Nanobody variants against a bacterial rhodanese domain-containing protein

The target was a bacterial rhodanese domain-containing protein, or possibly one domain of it. Every structure and change in binding described here was computed, not measured.

Target sequence: MNKVITREQIKDNLDQKKNMIIVEALPKKYFDTEHLPGALNIPHDEIGQKASEILPEKDAFIVVYCASTGCENSKIATDTLRNMGYTNAFEYVEGKEHWLEKKFPLEVTK

Starting nanobody: EVQLVESGGGLVQPGGSLRLSCAASGFRIIYSLNIGWVRRAPGKGEELVARFDIPDDTTSYADSVKGRFTISADISKNTAYLQMNSLRVEDTAVYYCAKSSRYDADSPSYYDYWGQGTLVTVSS

The two are predicted to dock like this:
């Protein structure tokens, strides 16, 4: 069972500038269009190949999200990370759509 | 409210081409799970002819249209398309754009929101 985190908890952590790594588990073209502030992009099917280089700290506080509540990419990515030893990986189940309902800020790849 | 509005249907001769459009409002396509095109031919049931799995950025097609039809989306215009080439008389149908909030939406029964449909008639 994946540990979960709410958008309010994520927003609070961003406002307080806490150590939190945010990962978008969607294809790069969707990440480039818009993503949560400070997020990194690791598509769900590339976690196994890329995580150790991009996420060197196994005990880091990591939040994984994708497009919306029904999006399986974030669950798959979070499961894969936890199986690799990232024990503090959390899923933001509701994703970017839910983030936008509160008009919380998004970034665009330059 | 979620709305899907199809356009681009009409009368075309066999071997011709049409491009159907599906303008979405009330939601953003980029956050969808599946957008699909379903057709209803006279006397026949519903057939899911094309599906775009948005989070995986993959497409799939019914065998009856594979190689001839292409589904795509323009995220900036919040619009999906069905390019129909090499049309045949058996492609005559009402074509519906549909949205699913389920992953693995490989059947018309998994689609929750439907447009009004646009008629495509392939005839000499």

Numbering ran sequentially along each chain. The target's site combined helix residues, including Lys29, Tyr30, Thr33, Glu72, Asn73, Lys96, Glu97 and Leu100, with loop residues, including Pro27, Glu34, His44 and the stretch from Ala67 to Cys71. The binder met it with all three CDR loops and framework Ile75. Each candidate was made from the incumbent, the best design so far.

The first candidate had tyrosine in place of Arg28 and serine in place of Asp56, and the predicted verdict was destabilizing for binding. Arg28, in CDR1, had formed a salt bridge with target Glu34, while Asp56, in CDR2, had only grazed the site. No reliable pose emerged, but loss of the charge pair was a plausible cause.

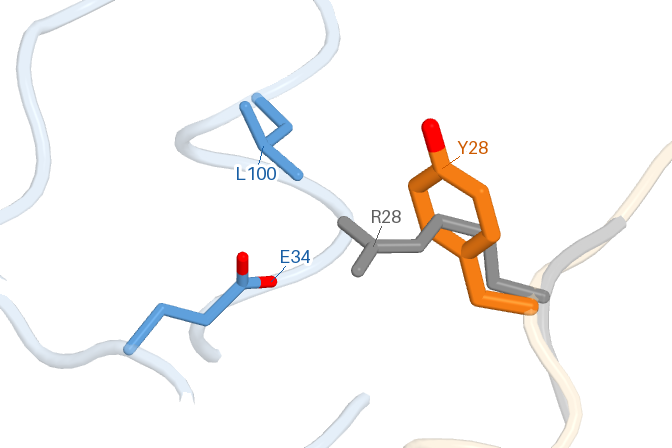
Tyrosine in place of Arg28, near target Glu34 and Leu100, with the old side chain gray, the new one orange and target residues blue. Throughout, dashed lines are the polar contacts of just the one model drawn; a bond that most other predictions lack is treated as absent in the text.

Applied to the starting binder, lysine in place of Arg28, asparagine in place of Tyr31 and valine in place of Ile54 were predicted to be detrimental. CDR1's Tyr31 had hydrogen-bonded to target Glu34 and lain against Ala67, Lys96, Glu97 and Leu100, and CDR2's Ile54 had rested on target Tyr30. The smaller side chains may have covered less surface, though their placement was uncertain.

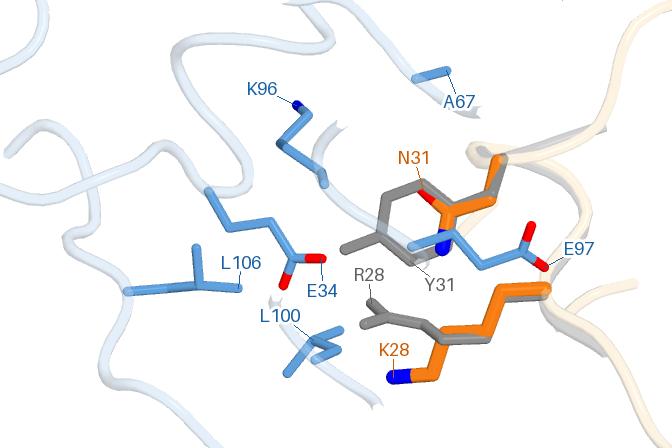
Asparagine at 31 and lysine at 28, overlaid on the incumbent's pose near target Glu34, Glu97 and Leu100.

With histidine in place of Arg28, asparagine in place of Leu33 and aspartate in place of Ile54, the computed binding outlook was negative. CDR1's Leu33 had contacted target Gly70 and Cys71. The new contacts could not be assigned, but two hydrophobic residues had turned polar, and a mostly neutral histidine was unlikely to sustain the salt bridge.

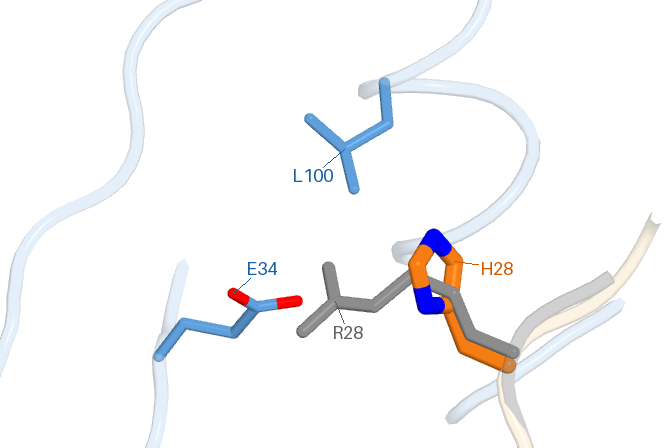
Histidine at 28, overlaid on the incumbent's pose near target Glu34 and Leu100.

When the binder took on only asparagine in place of Tyr31, its modelled engagement with the target was impaired. The pose was unresolved, but a short amide probably could not span the surface that the ring had covered between target Glu34 and Leu100.

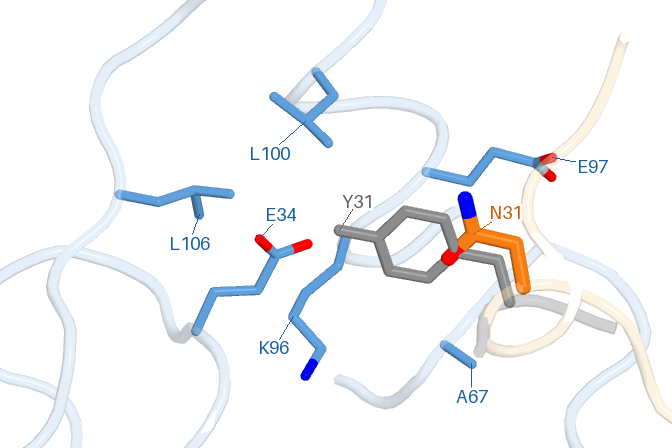
Asparagine at 31, overlaid on the incumbent's pose near target Glu34, Lys96 and Leu100.

The candidate with valine in place of Tyr31, leucine in place of Asp57 and phenylalanine in place of Tyr103 was predicted to lose affinity. Besides the ring at 31, it gave up the CDR2 carboxylate that had paired with target Lys29. Position 103 in CDR3, previously against target Glu72, stayed aromatic. No dependable pose showed which loss mattered.

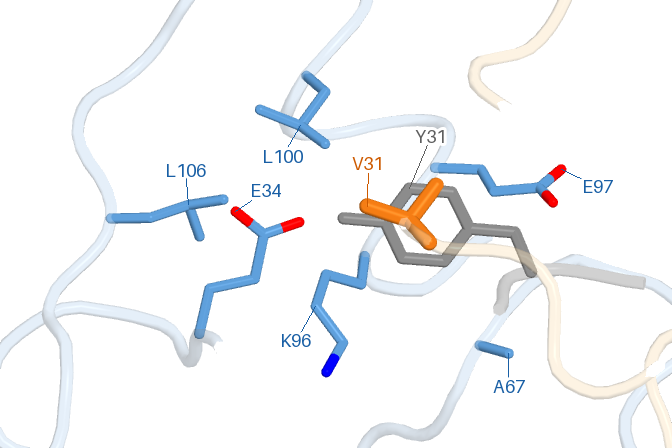
Valine in place of Tyr31, with target Glu34, Ala67 and Leu100.

Against the incumbent, isoleucine in place of Phe52, arginine in place of Pro55 and alanine in place of Asp57 were computed to be worse. In CDR2, Phe52 had been marginal, but Pro55 had sat against target Cys71 with its backbone hydrogen-bonded to Asn73. The geometry was uncertain, though a looser loop or the missing salt bridge to target Lys29 could have been responsible.

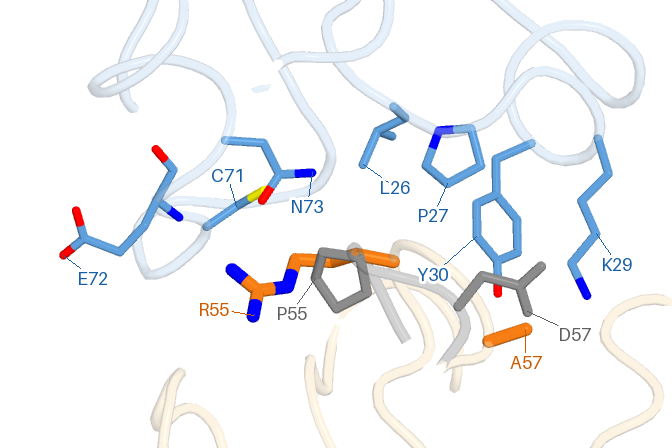
Arginine at 55 and alanine at 57, overlaid on the incumbent's pose near target Lys29, Cys71 and Asn73.

Leucine in place of Ile30, proline in place of Ile54 and glutamate in place of Asp57 were together predicted to destabilize binding. CDR1's Ile30 had leaned on target Tyr30 and Thr33, and the backbone of binder Ile54 had hydrogen-bonded to that tyrosine. Proline may have distorted this backbone, but there was no trustworthy structure to check.

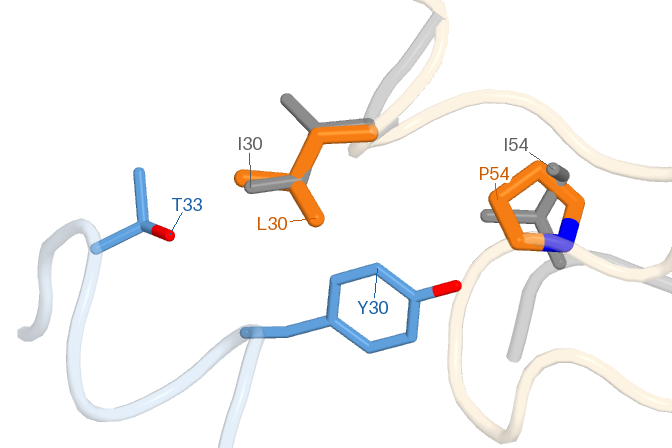
Leucine at 30 and proline at 54, overlaid on the incumbent's pose near target Tyr30 and Thr33.

Applied together, isoleucine in place of Leu33 and valine in place of Ile54 were expected to harm binding. Both kept their hydrophobic character, so shape or reach may have mattered against target Gly70, Cys71 and Tyr30. This candidate also lacked a clear pose, and the starting design remained the incumbent.

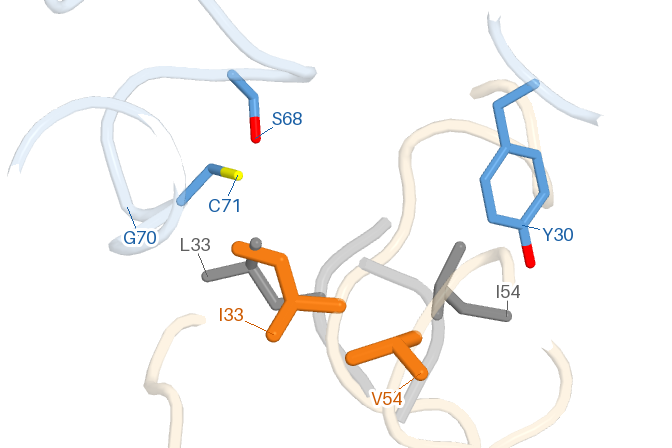
Isoleucine at 33 and valine at 54, overlaid on the incumbent's pose near target Tyr30, Gly70 and Cys71.

For asparagine in place of Tyr31 with serine in place of Tyr103, the predicted outlook was positive, and both edits were carried forward. Asn31 kept a backbone hydrogen bond to target Ser68 and contact with Glu97, but lost the ring's other partners. Ser103 exchanged packing against target Glu72 for a hydrogen bond to the Gly70 backbone, and binder Ile30 gained contact with target Glu34. Since Asn31 alone had been unfavorable, the serine appeared to make the difference.

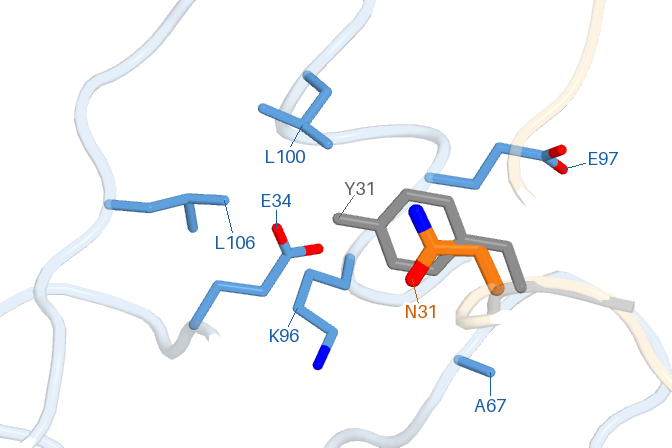
Asparagine in place of Tyr31, with target Glu34, Glu97 and Leu100.

Once the binder took on arginine in place of Ser103, its modelled engagement was greatly enhanced, and this became the incumbent. The bond to target Gly70 gave way to hydrogen bonds with Asn73 and the Cys71 backbone. Arginine's reach and multiple donors probably suited this stretch, and its charge may have complemented nearby target Glu72.

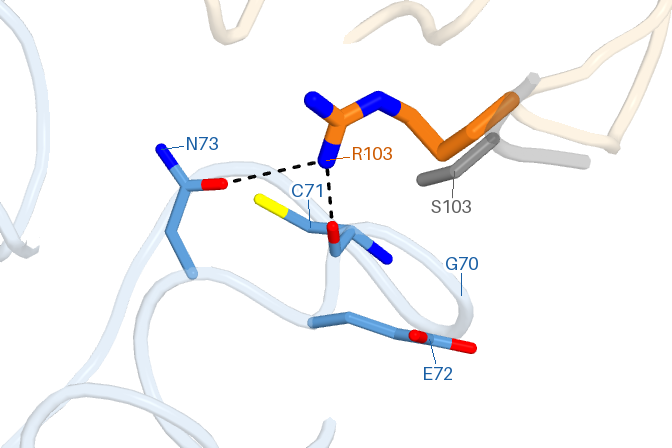
Arginine in place of Ser103, with target Gly70, Cys71, Glu72 and Asn73.

The candidate with phenylalanine in place of Ile30 was predicted to lose affinity. The ring met the same target residues, Tyr30, Thr33 and Glu34, and binder Ile75 gained contact with target Thr33. The contacts did not explain the decline.

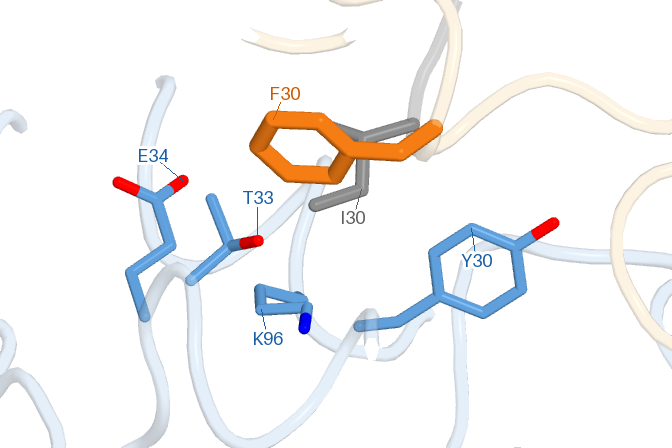
Phenylalanine in place of Ile30, with target Tyr30, Thr33 and Glu34.

Relative to the incumbent, proline in place of Leu33, leucine in place of Asp56 and serine in place of Arg103 were computed to be far worse. No firm pose was found. Giving up arginine's bonds to target Cys71 and Asn73 reversed a large gain and probably contributed, leaving the effects of the other edits unknown.

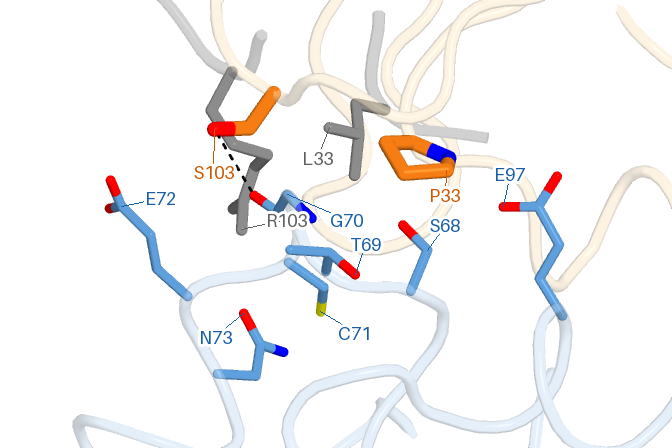
Serine at 103 and proline at 33, with target Ser68, Gly70, Cys71 and Asn73.

For serine in place of Leu33, asparagine in place of Pro55 and asparagine in place of Asp56, the predicted verdict was strongly destabilizing. Leu33 and Pro55 had both lain against target Cys71. Polar replacements may have stripped away that nonpolar cover, although their own contacts were undetermined.

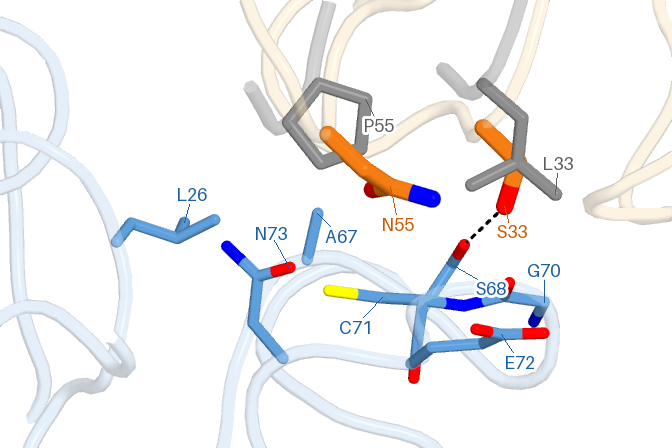
Asparagine at 55 and serine at 33, with target Gly70, Cys71 and Asn73.

Applied to the incumbent, aspartate in place of Asn31, histidine in place of Phe52 and phenylalanine in place of Arg103 were predicted to be highly detrimental. With the pose in doubt, only chemistry offered reasons: phenylalanine lacked arginine's hydrogen-bond donors, and aspartate could have been repelled by target Glu97.

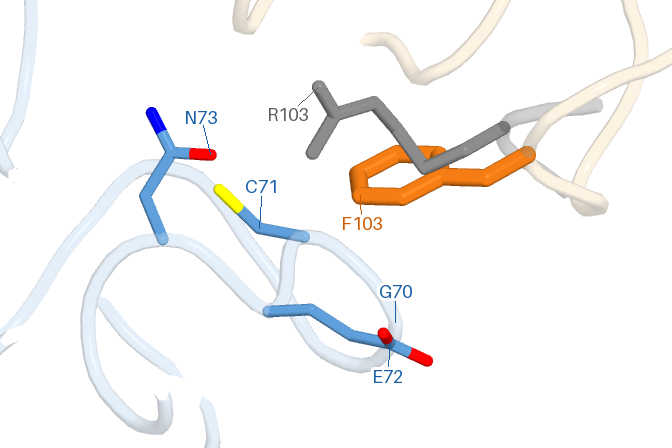
Phenylalanine at 103, overlaid on the incumbent's pose near target Cys71, Glu72 and Asn73.

With serine in place of Arg28 and threonine in place of Ile54, the computed outlook was sharply negative. In the incumbent, Arg28 had both paired with target Glu34 and touched Leu100. The candidate could not be placed reliably, but serine was presumably too short for either role, and threonine offered target Tyr30 less nonpolar surface.

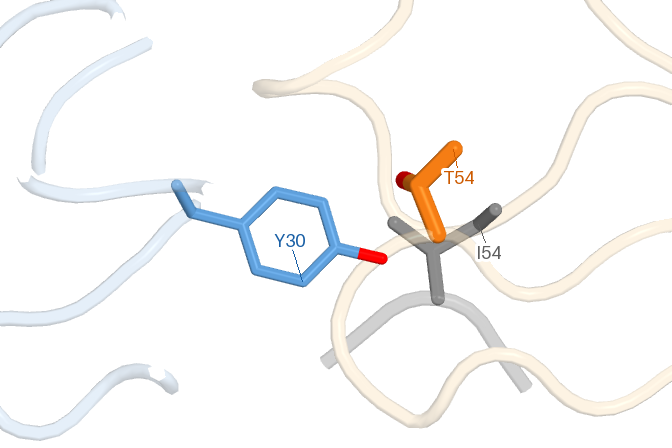
Threonine in place of Ile54, with target Tyr30.

When the binder took on glutamine in place of Asp56 and histidine in place of Arg103, its predicted engagement was roughly preserved, and the incumbent stayed. Gln56 hydrogen-bonded to target His44 and Asn73, which aspartate had only brushed. His103 rested against target Glu72 without arginine's hydrogen bonds, and binder Asp57 lost its packing against target Lys29. A gain at 56 may have offset a loss at 103.

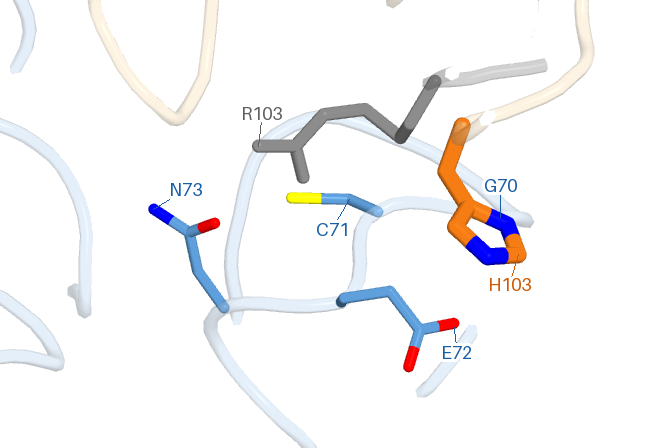
Histidine in place of Arg103, with target Cys71, Glu72 and Asn73.

The candidate with proline in place of Arg28, tyrosine in place of Phe52 and isoleucine in place of Pro55 was expected to lose a great deal of affinity. It removed the partner of target Glu34 and the ring that had met target Cys71. Adding one proline and removing another may also have reshaped both loops, though no settled pose showed this.

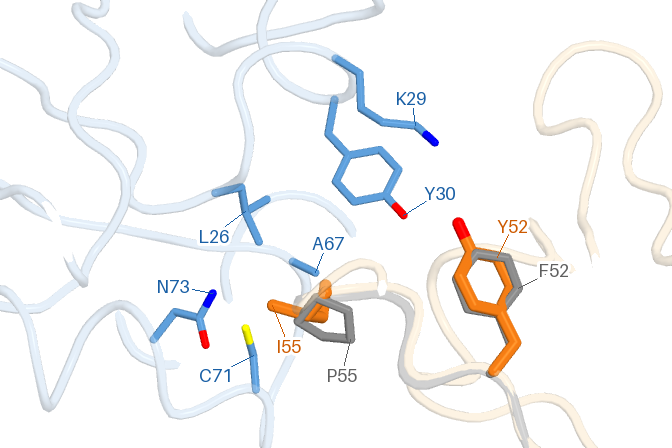
Isoleucine at 55 and tyrosine at 52, overlaid on the incumbent's pose near target Tyr30, Cys71 and Asn73.

Against the incumbent, tyrosine in place of Asn31, asparagine in place of Asp53 and leucine in place of Asp56 were computed to be better, and all were kept. Tyr31 regained its hydrogen bond to target Glu34 and its packing against Ala67, Lys96 and Leu100. Leu56 settled against target His44, while CDR2's Asn53 just reached Glu72, where aspartate had made no steady contact. Binder Arg103 picked up target Glu72 and a bond to the Gly70 backbone. Binder Ile30, Leu33 and Asp57 lost packing against target Glu34, Cys71 and Lys29, respectively. The added contacts plausibly outweighed these losses, but no single edit could be credited.

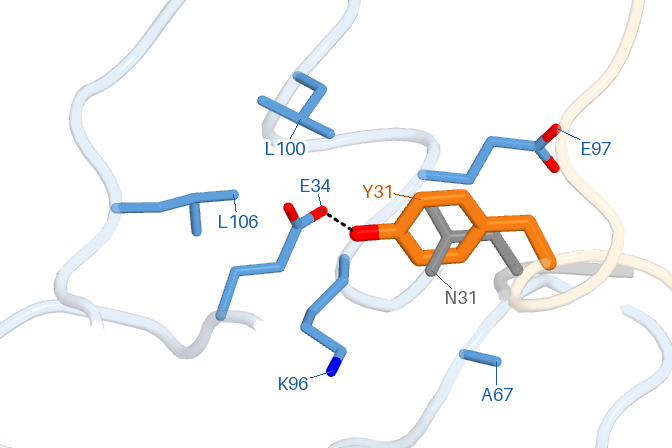
Tyrosine in place of Asn31, with target Glu34, Ala67, Lys96, Glu97 and Leu100.

For aspartate in place of Leu33, the predicted verdict was severely destabilizing for binding. Asp33 still touched target Gly70 and added a hydrogen bond to Ser68, but binder Arg103 lost its bond to the target's Gly70 backbone. Pulling a carboxylate away from water probably cost more than the new bond returned.

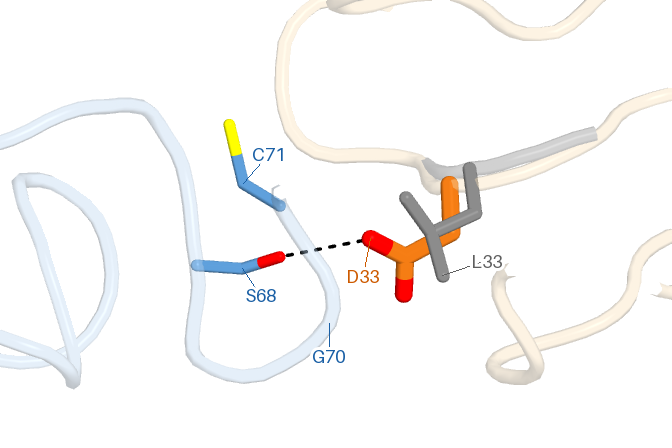
Aspartate in place of Leu33, with target Ser68, Gly70 and Cys71.

The best design overall carried asparagine in place of Asp53, leucine in place of Asp56 and arginine in place of Tyr103, with Tyr31 as at the start. It was predicted to bind far better than the starting nanobody, and its interface was modelled with confidence.

Final sequence: EVQLVESGGGLVQPGGSLRLSCAASGFRIIYSLNIGWVRRAPGKGEELVARFNIPLDTTSYADSVKGRFTISADISKNTAYLQMNSLRVEDTAVYYCAKSSRRDADSPSYYDYWGQGTLVTVSS

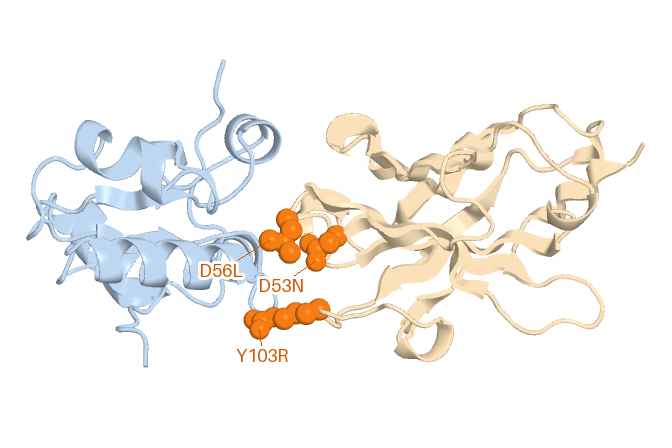
The whole final complex, with the target pale blue, the binder pale orange and side chains that differ from the start as orange spheres.

The predictions most clearly favored arginine at binder position 103, a long, positive hydrogen-bond donor facing target Gly70 to Asn73. In the final complex it bonded to the Gly70 backbone and lay against Glu72. Single edits also supported tyrosine over asparagine at 31, for the surface around target Glu34 and Leu100, isoleucine over phenylalanine at 30, and leucine over aspartate at 33.

On the weaker evidence of combined edits, the predictions favored binder Arg28 and Asp57 opposite target Glu34 and Lys29, binder Ile54 and Pro55 against target Tyr30 and Cys71, and an uncharged side chain at 56 able to contact target His44. Framework Ile75 also met target Tyr30 but was never varied. The changes to avoid were a negative charge at 33, an aromatic ring at 30, and combinations that removed a salt bridge, Pro55 or the bulk of Ile54. Context mattered too, since Asn31 was unfavorable alone yet tolerated alongside serine at 103.